Scientist: The target is a DUF2620 family protein from Erysipelotrichaceae, possibly a single domain of it.

Its sequence is: MLKIECCGLTALQTKQIIEKKFPGLVETSLDPDMIAARKVKSGDVDFYLGSCMTGGGGSIATAIMVLGYGNCLTVSKQGNCPNEKQIRHLIYSGNHKAFGYVKTHTEQVVPALVQALIDKSEGKPE

The starting design, a 67-residue minibinder, is: SDEEMEEFAKDFTEDVLMFGEENGIPESKTRRVANKMLNVVKDHFAGKASEDEAMRKFAEYRRELMQ

The two are predicted to dock like this:
């Protein structure tokens, strides 16, 4: 079971989407950004999902300071919401622990992002 | 890297400015706070501040923005 911290401007929406679409597959948490990022760094939690205004805001900045640039990926930016196939490729192409996305892209990004993380953790091909 | 930091700085500033506009915060205050927060990130990666110090200052400036 994956453990995911839901952070940022739409953290509650992210949690609700995951709980509805992936029951029994993902355990979600709503911790303050710093606590969430530190739990990911220690391995207590697997991933950090942080929503921002434009993809580069305070939620992902906190993750970057705790986890480093190499462990963080901006999945979507204002004006550029990737589709499910593009998101899957991004996840399979790296081993990032923290993901940033635009608050208004939450419904499009979160299902595809989490599905890719689950599939990759289960050893499924891209 | 300097390229990663420069790209982050641009995106972060734009993000905070849009947050301030949405929440009715004066642009001059939003820019001042954004610059302070960005300097915290820069100082942390330059080795001038520990993670704990950086996190405390970042949280302090984030609260200042909301006042």
């Amino acid at each position: 079971m994956l453990k995911i911290e839901c952070c940022g401007l739409t953290a509650l929406q992210t949690k609700q989407i995951i709980e509805k679409k992936f029951p029994g597959l993902v355990e979600t948490s709503l911790d303050p950004d710093m606590i969430a990022a530190r739990k990911v760094k220690s391995g207590d939690v697997d991933f950090y999902l942080g929503s921002c205004m434009t993809g580069g805001g305070g939620s992902i900045a906190t993750a970057i300071m705790v986890l480093g640039y190499g462990n963080c990926l901006t999945v979507s930016k204002q004006g550029n919401c990737p589709n499910e196939k593009q998101i899957r490729h991004l996840i399979y192409s790296g081993n990032h622990k923290a993901f940033g996305y635009v608050k208004t892209h939450t419904e499009q990004v979160v299902p595809a992002l989490v599905q890719a993380l689950i599939d990759k953790s289960e050893g499924k091909p891209e | 890297s300097d390229e990663e930091m420069e790209e982050f700085a641009k995106d972060f500033t734009e993000d905070v400015l849009m947050f301030g506009e949405e929440n009715g915060i004066p642009e001059s205050k939003t820019r001042r706070v954004a610059n302070k927060m960005l300097n915290v990130v820069k100082d942390h990666f330059a080795g001038k501040a520990s993670e704990d110090e950086a996190m405390r200052k970042f949280a302090e400036y984030r609260r200042e923005l909301m006042q």

What is the site like?

Colleague: The target presents a glycine-rich loop from M53 to G58 and a mostly nonpolar helical surface that includes M34, A61, I64, M65, V66 and Y69. Its charged residues D33, R38, K41, K77 and K103 also take part. The binder meets this site with three helices. All structures and effects here come from computation, not from experiment.

Scientist: Each mutant builds on the best design so far, the working design. What happens with E to V at position 4 and F to A at position 8, in helix 1?

Colleague: That mutant is predicted to bind more weakly. Valine still meets the target's Y69, but the binder's F8 ring lies against target A61, I64 and Y69, and alanine only grazes Y69. The binder's F45 loses Y69 too, suggesting a loosened aromatic cluster.

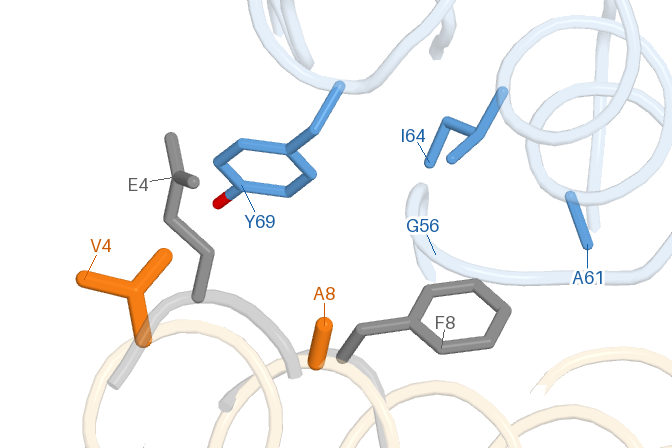
E to V at position 4 and F to A at position 8 near target A61, I64 and Y69, with old side chains gray, new ones orange and target residues blue. In every panel, a dashed line is a polar contact in that particular model; a bond that most other predictions lack is treated as absent in the text.

Scientist: And V to W at position 40 with H to W at position 44, in helix 2?

Colleague: Predicted affinity decreases sharply. In the working design, V40 skims target M65, while H44 rests against it and hydrogen bonds to its backbone. The mutant cannot be placed reliably on the target, so crowding by the bulky tryptophans is only a guess.

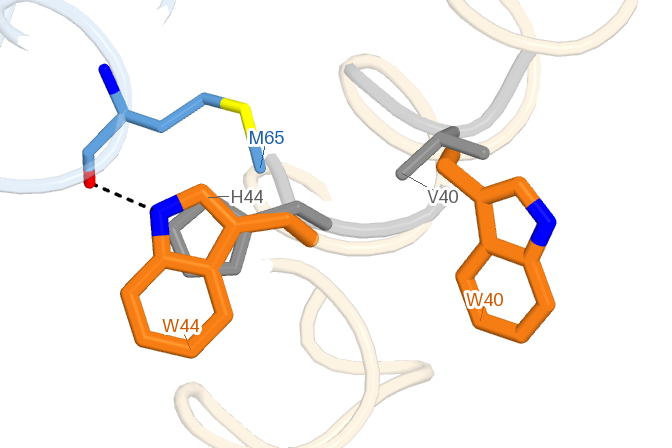
V to W at position 40 and H to W at position 44, beside target M65.

Scientist: What about E to I at position 4 and D to Y at position 11?

Colleague: The pair is predicted to impair binding. Isoleucine keeps the contact with target Y69. Further along helix 1, tyrosine touches and hydrogen bonds to target K77, but lacks the charge for aspartate's salt bridge, which may be the cost.

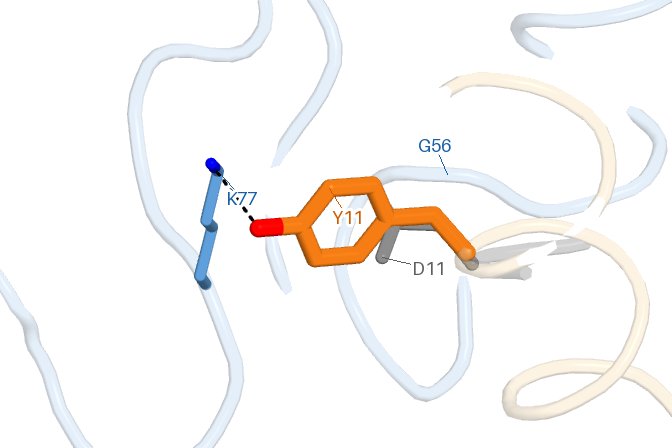
D to Y at position 11, near target G56 and K77.

Scientist: Suppose the only replacement is M to I at position 55, in helix 3.

Colleague: It is predicted to be neutral, and is not kept. Methionine reaches target M34, T62, M65 and V66, whereas the shorter, branched isoleucine reaches just M34 and M65. That smaller hydrophobic footprint apparently suffices.

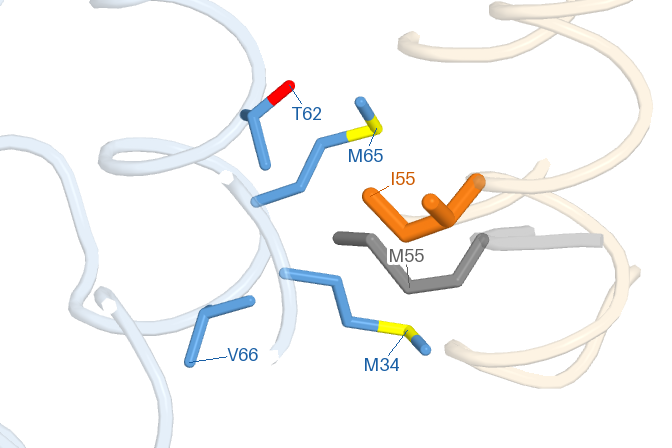
M to I at position 55, among target M34, T62, M65 and V66.

Scientist: How does D to T at position 11 fare with F to L at position 58?

Colleague: The predicted effect is strongly negative. Threonine gives up the salt bridge to target K77 and finds no lasting partner. In helix 3, the binder's F58 covers target G58, A61 and M65, but leucine retains only M65. The binder's D15 also loses its hydrogen bond to the target's G57 backbone. Either replacement could be responsible.

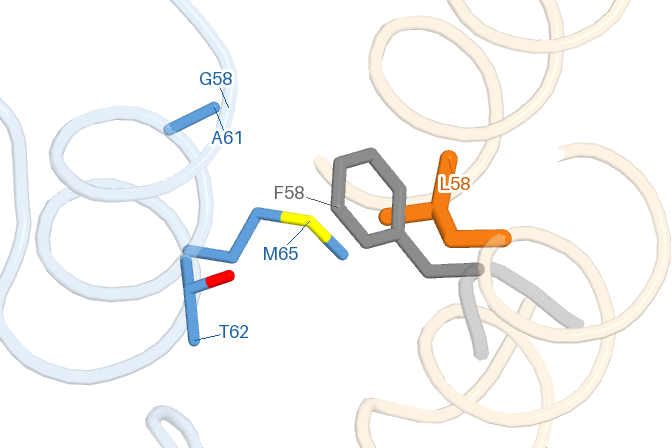
F to L at position 58, facing target G58, A61 and M65.

Scientist: Take F to L at position 8 and R to K at position 62.

Colleague: Together they are predicted to be deleterious. Leucine holds target I64 but lets go of A61 and Y69. In helix 3, arginine's salt bridge with target D33 fades to a glancing contact, perhaps because lysine is shorter. The binder's F45 and F58 also lose target Y69 and A61, respectively.

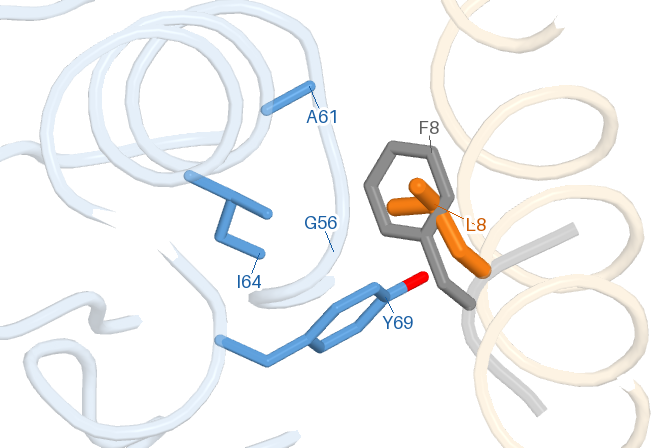
F to L at position 8, near target A61, I64 and Y69.

Scientist: What of E to Q at position 4 with F to T at position 8?

Colleague: Predicted affinity decreases. Glutamine hardly reaches target Y69, and threonine meets Y69 but neither A61 nor I64. A small polar side chain seems a poor substitute for a ring spanning this nonpolar patch, though glutamine may contribute.

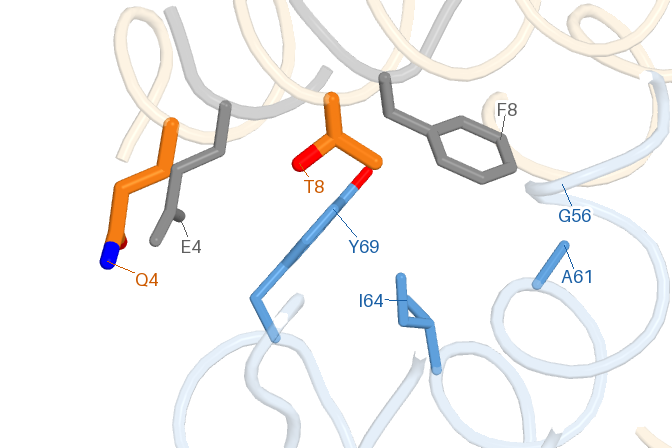
E to Q at position 4 and F to T at position 8, with target A61, I64 and Y69.

Scientist: And E to Y at position 4 with D to N at position 11?

Colleague: This mutant is predicted to bind more weakly. Tyrosine maintains the contact with target Y69. Asparagine, shaped like aspartate but uncharged, only brushes target T54, G56 and K77. That again suggests the salt bridge matters, without isolating it.

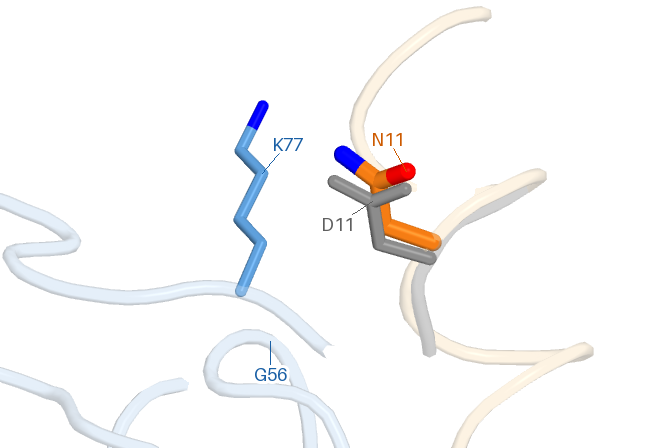
D to N at position 11, near target G56 and K77.

Scientist: What comes of M to L at position 55 and F to Y at position 58?

Colleague: The mutant is predicted to bind much more tightly and becomes the working design. Leucine stays against target M34, M65 and V66, losing T62. Tyrosine preserves the ring contacts with target A61 and M65 and adds a hydrogen bond to the G58 backbone, while the binder's D15 loses its bond to target G57. A hydroxyl plausibly suits the accessible backbone of a glycine, but the gain belongs to the pair.

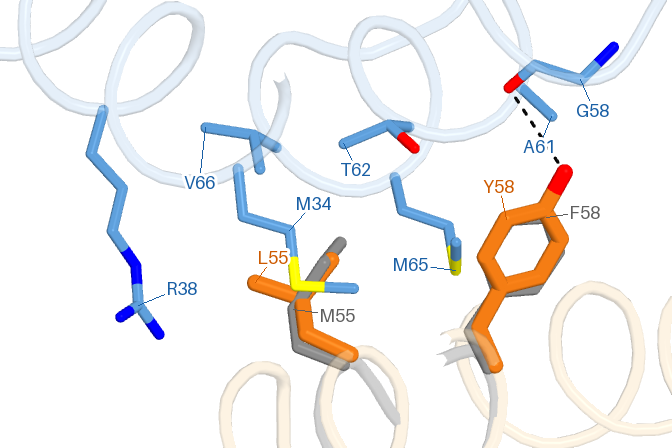
M to L at position 55 and F to Y at position 58, with target M34, G58, A61, M65 and V66.

Scientist: From there, what about M to I at position 18 and A to M at position 59?

Colleague: The predicted effect is negative. In helix 1, the binder's M18 touches target M53, T54 and Q78, and isoleucine keeps only M53. In helix 3, alanine sits against target M34, whereas methionine merely skims D33, M34 and T62. The longer chain may fit poorly there, or isoleucine's branching may be awkward in the helix.

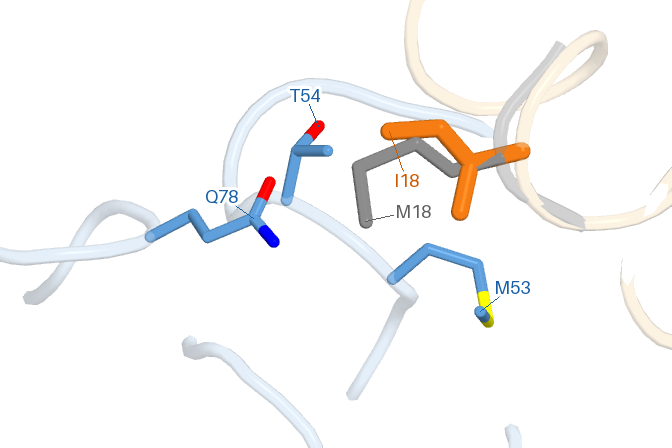
M to I at position 18, beside target M53, T54 and Q78.

Scientist: What does E to K at position 14 do?

Colleague: Predicted affinity is essentially unchanged, so glutamate stays. From helix 1, lysine leans on target T54, which glutamate scarcely reaches, but the binder's M18 loses T54. One contact may simply offset the other.

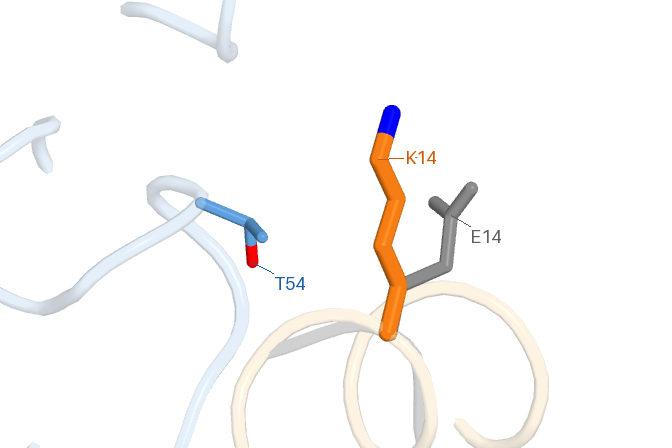
E to K at position 14, beside target T54.

Scientist: And M to S at position 18?

Colleague: It is predicted to improve binding and is carried forward. Serine keeps target M53 and gives up T54 and Q78. The binder's F12 gains a backbone-to-backbone hydrogen bond with target G56, although F12 and D15 no longer press on target G57, and the binder's Y58 loses its hydrogen bond. Helix 1 may settle differently against the loop, but serine's own contacts do not explain the gain.

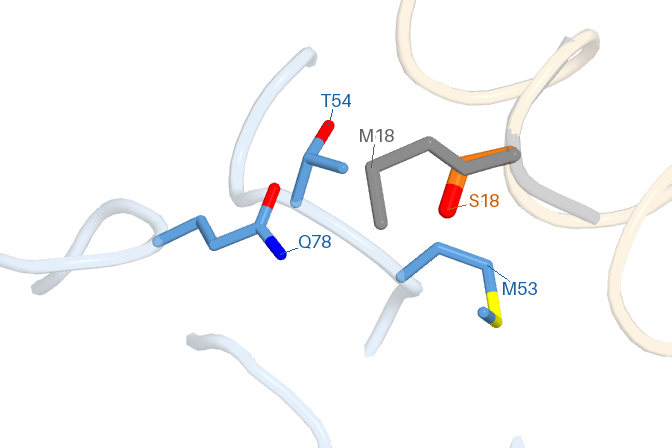
M to S at position 18, beside target M53, T54 and Q78.

Scientist: Consider F to V at position 19 with L to M at position 55.

Colleague: That combination is predicted to be highly deleterious. In helix 1, the binder's F19 spans target L9 and M53, and valine misses L9. Methionine trades target V66 for T62. The binder's Y58 regains its hydrogen bond, but F12 loses its own, and D15 draws away from target C52 and G56. The F19 ring may help seat the helix on the loop, though position 55 could share the blame.

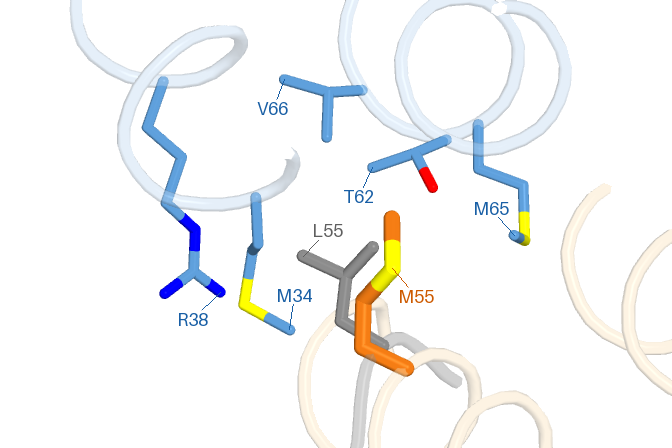
L to M at position 55, among target M34, T62, M65 and V66.

Scientist: How about D to S at position 15 and F to M at position 19?

Colleague: Predicted affinity decreases steeply. From helix 1, the binder's D15 nestles into the target loop, hydrogen bonding to the backbone of M53, T54 and G58 and to the T54 side chain. Such loops can cradle a carboxylate with their amide groups, which serine probably cannot exploit; it has only a bond from its backbone to T54. Methionine also misses target L9, and the binder's F12 swaps its bond to target G56 for contact with G57.

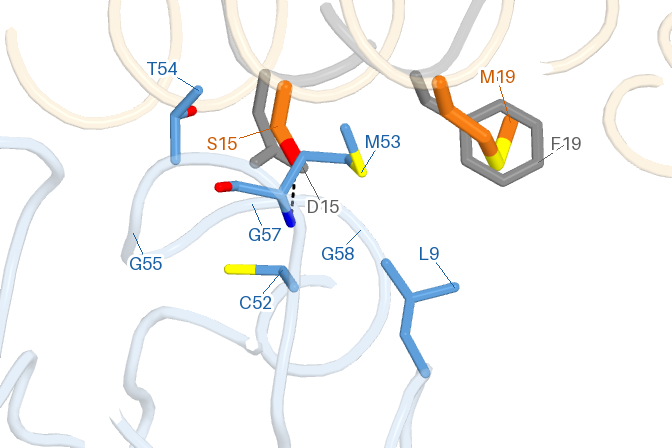
D to S at position 15 and F to M at position 19, with target L9, M53, T54 and G58.

Scientist: What follows from F to L at position 8 with V to L at position 40?

Colleague: This mutant is predicted to bind far more weakly. Leucine at position 8 keeps target Y69 but loses A61 and I64, and position 40 loses its faint contact with target M65. The binder's M5 and F45 both part from target Y69, and F45 from M65 too, suggesting that the F8 ring supports its neighbours.

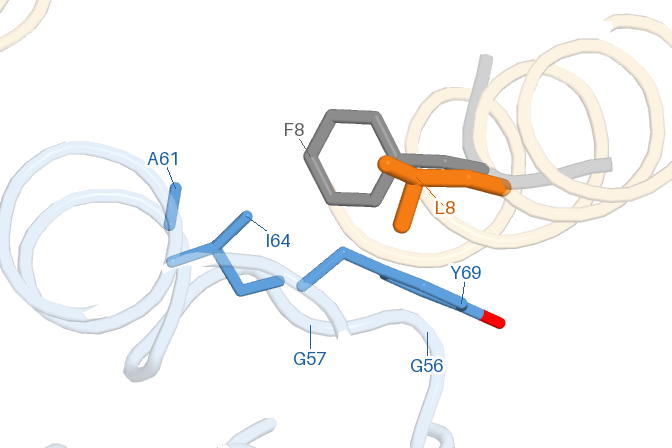
F to L at position 8, facing target A61, I64 and Y69.

Scientist: And M to F at position 5 with S to M at position 18?

Colleague: The pair is predicted to be neutral, leaving the working design as it is. Phenylalanine, early in helix 1, has less contact with target Y69 than methionine does. Position 18 regains target T54, the binder's F12 regains target G57, and Y58 bonds to target G58 again. These contacts do not explain why removing serine costs nothing here.

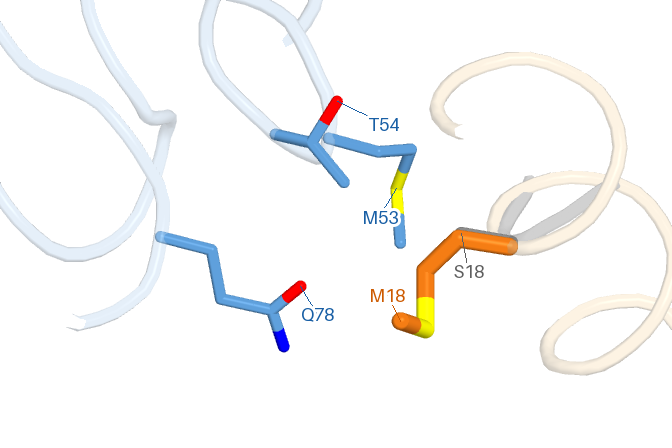
S to M at position 18, beside target M53, T54 and Q78.

Scientist: What about S to E at position 18 alone?

Colleague: The predicted effect is negligible, and serine stays. Glutamate touches target T54 as well as M53, to no evident advantage. Since this long side chain does about as well as serine, small size alone cannot be what the position favors; polarity may matter.

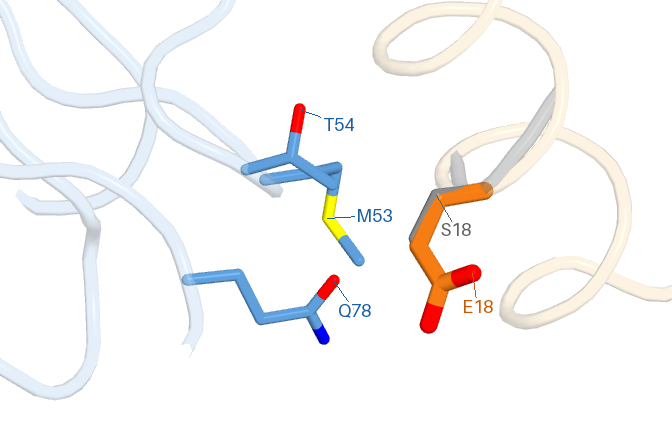
S to E at position 18, beside target M53, T54 and Q78.

Scientist: In helix 3, take E to G at position 51 and A to S at position 54.

Colleague: Predicted affinity holds level, and neither replacement is kept. Glycine forfeits salt bridges with target R38 and K41 and contact with V66. Serine, like alanine, only grazes target M65, and the binder's Y58 recovers its bond to target G58. The bridges may be worth little, as is common when water competes for the charges, or other changes may compensate.

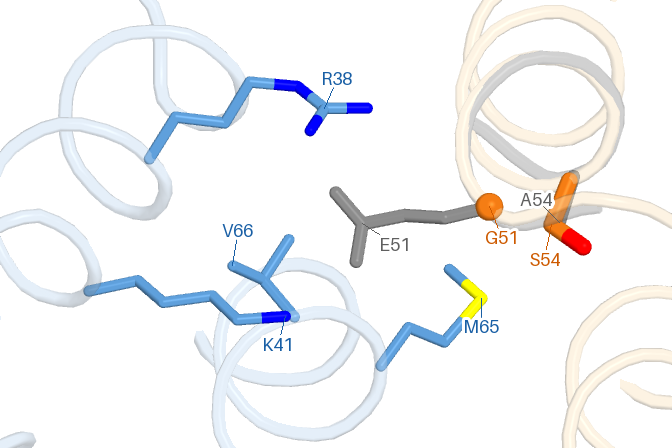
E to G at position 51 and A to S at position 54, with target R38, K41, M65 and V66.

Scientist: And E to I at position 4 with A to G at position 54?

Colleague: They are predicted to be beneficial, and both enter the working design. Isoleucine lies against target Y69 as glutamate does, but offers the ring a more hydrophobic surface. Glycine drops the marginal contact with target M65. The binder's D15 gains hydrogen bonds to the target backbone at G55 and G56 while losing that at G58. A better seated aspartate could help, but neither replacement can be credited alone.

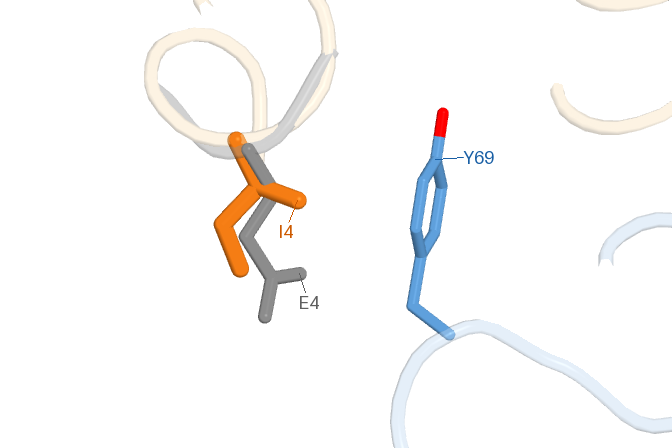
E to I at position 4, beside target Y69.

Scientist: Which design is best overall?

Colleague: That last mutant, which is predicted to bind much more tightly than the starting design and has a confidently modelled interface. It carries E to I at position 4, M to S at position 18, A to G at position 54, M to L at position 55 and F to Y at position 58.

Its sequence is: SDEIMEEFAKDFTEDVLSFGEENGIPESKTRRVANKMLNVVKDHFAGKASEDEGLRKYAEYRRELMQ

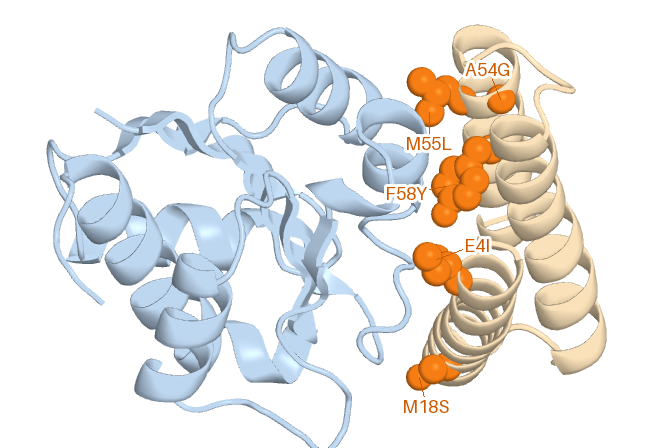
The whole final complex, with the target pale blue, the binder pale orange and side chains that differ from the start as orange spheres.

Scientist: So what does this target want from a binder?

Colleague: At the target's glycine-rich loop, the predictions favor a binder with aspartate at position 15 to accept backbone hydrogen bonds, flanked by F12 and F19, and a negative charge at position 11 for target K77. Serine or glutamate suits position 18.

On the target's helical surface, they favor the binder's F8 and F45 against target I64 and Y69, with I4 and M5 alongside, and the binder's H44, L55 and Y58 around target M65. The Y58 hydrogen bond is absent from the final model, so its ring contacts are the steadier feature. The binder's R62 pairs with target D33 and seems worth keeping, while the salt bridges from position 51 appear dispensable.

Most of this rests on paired replacements, so individual roles remain inferences. Still, the predictions favor avoiding nonaromatic side chains at positions 8, 19 and 58, loss of the carboxylate at 11 or 15, and tryptophans together at 40 and 44.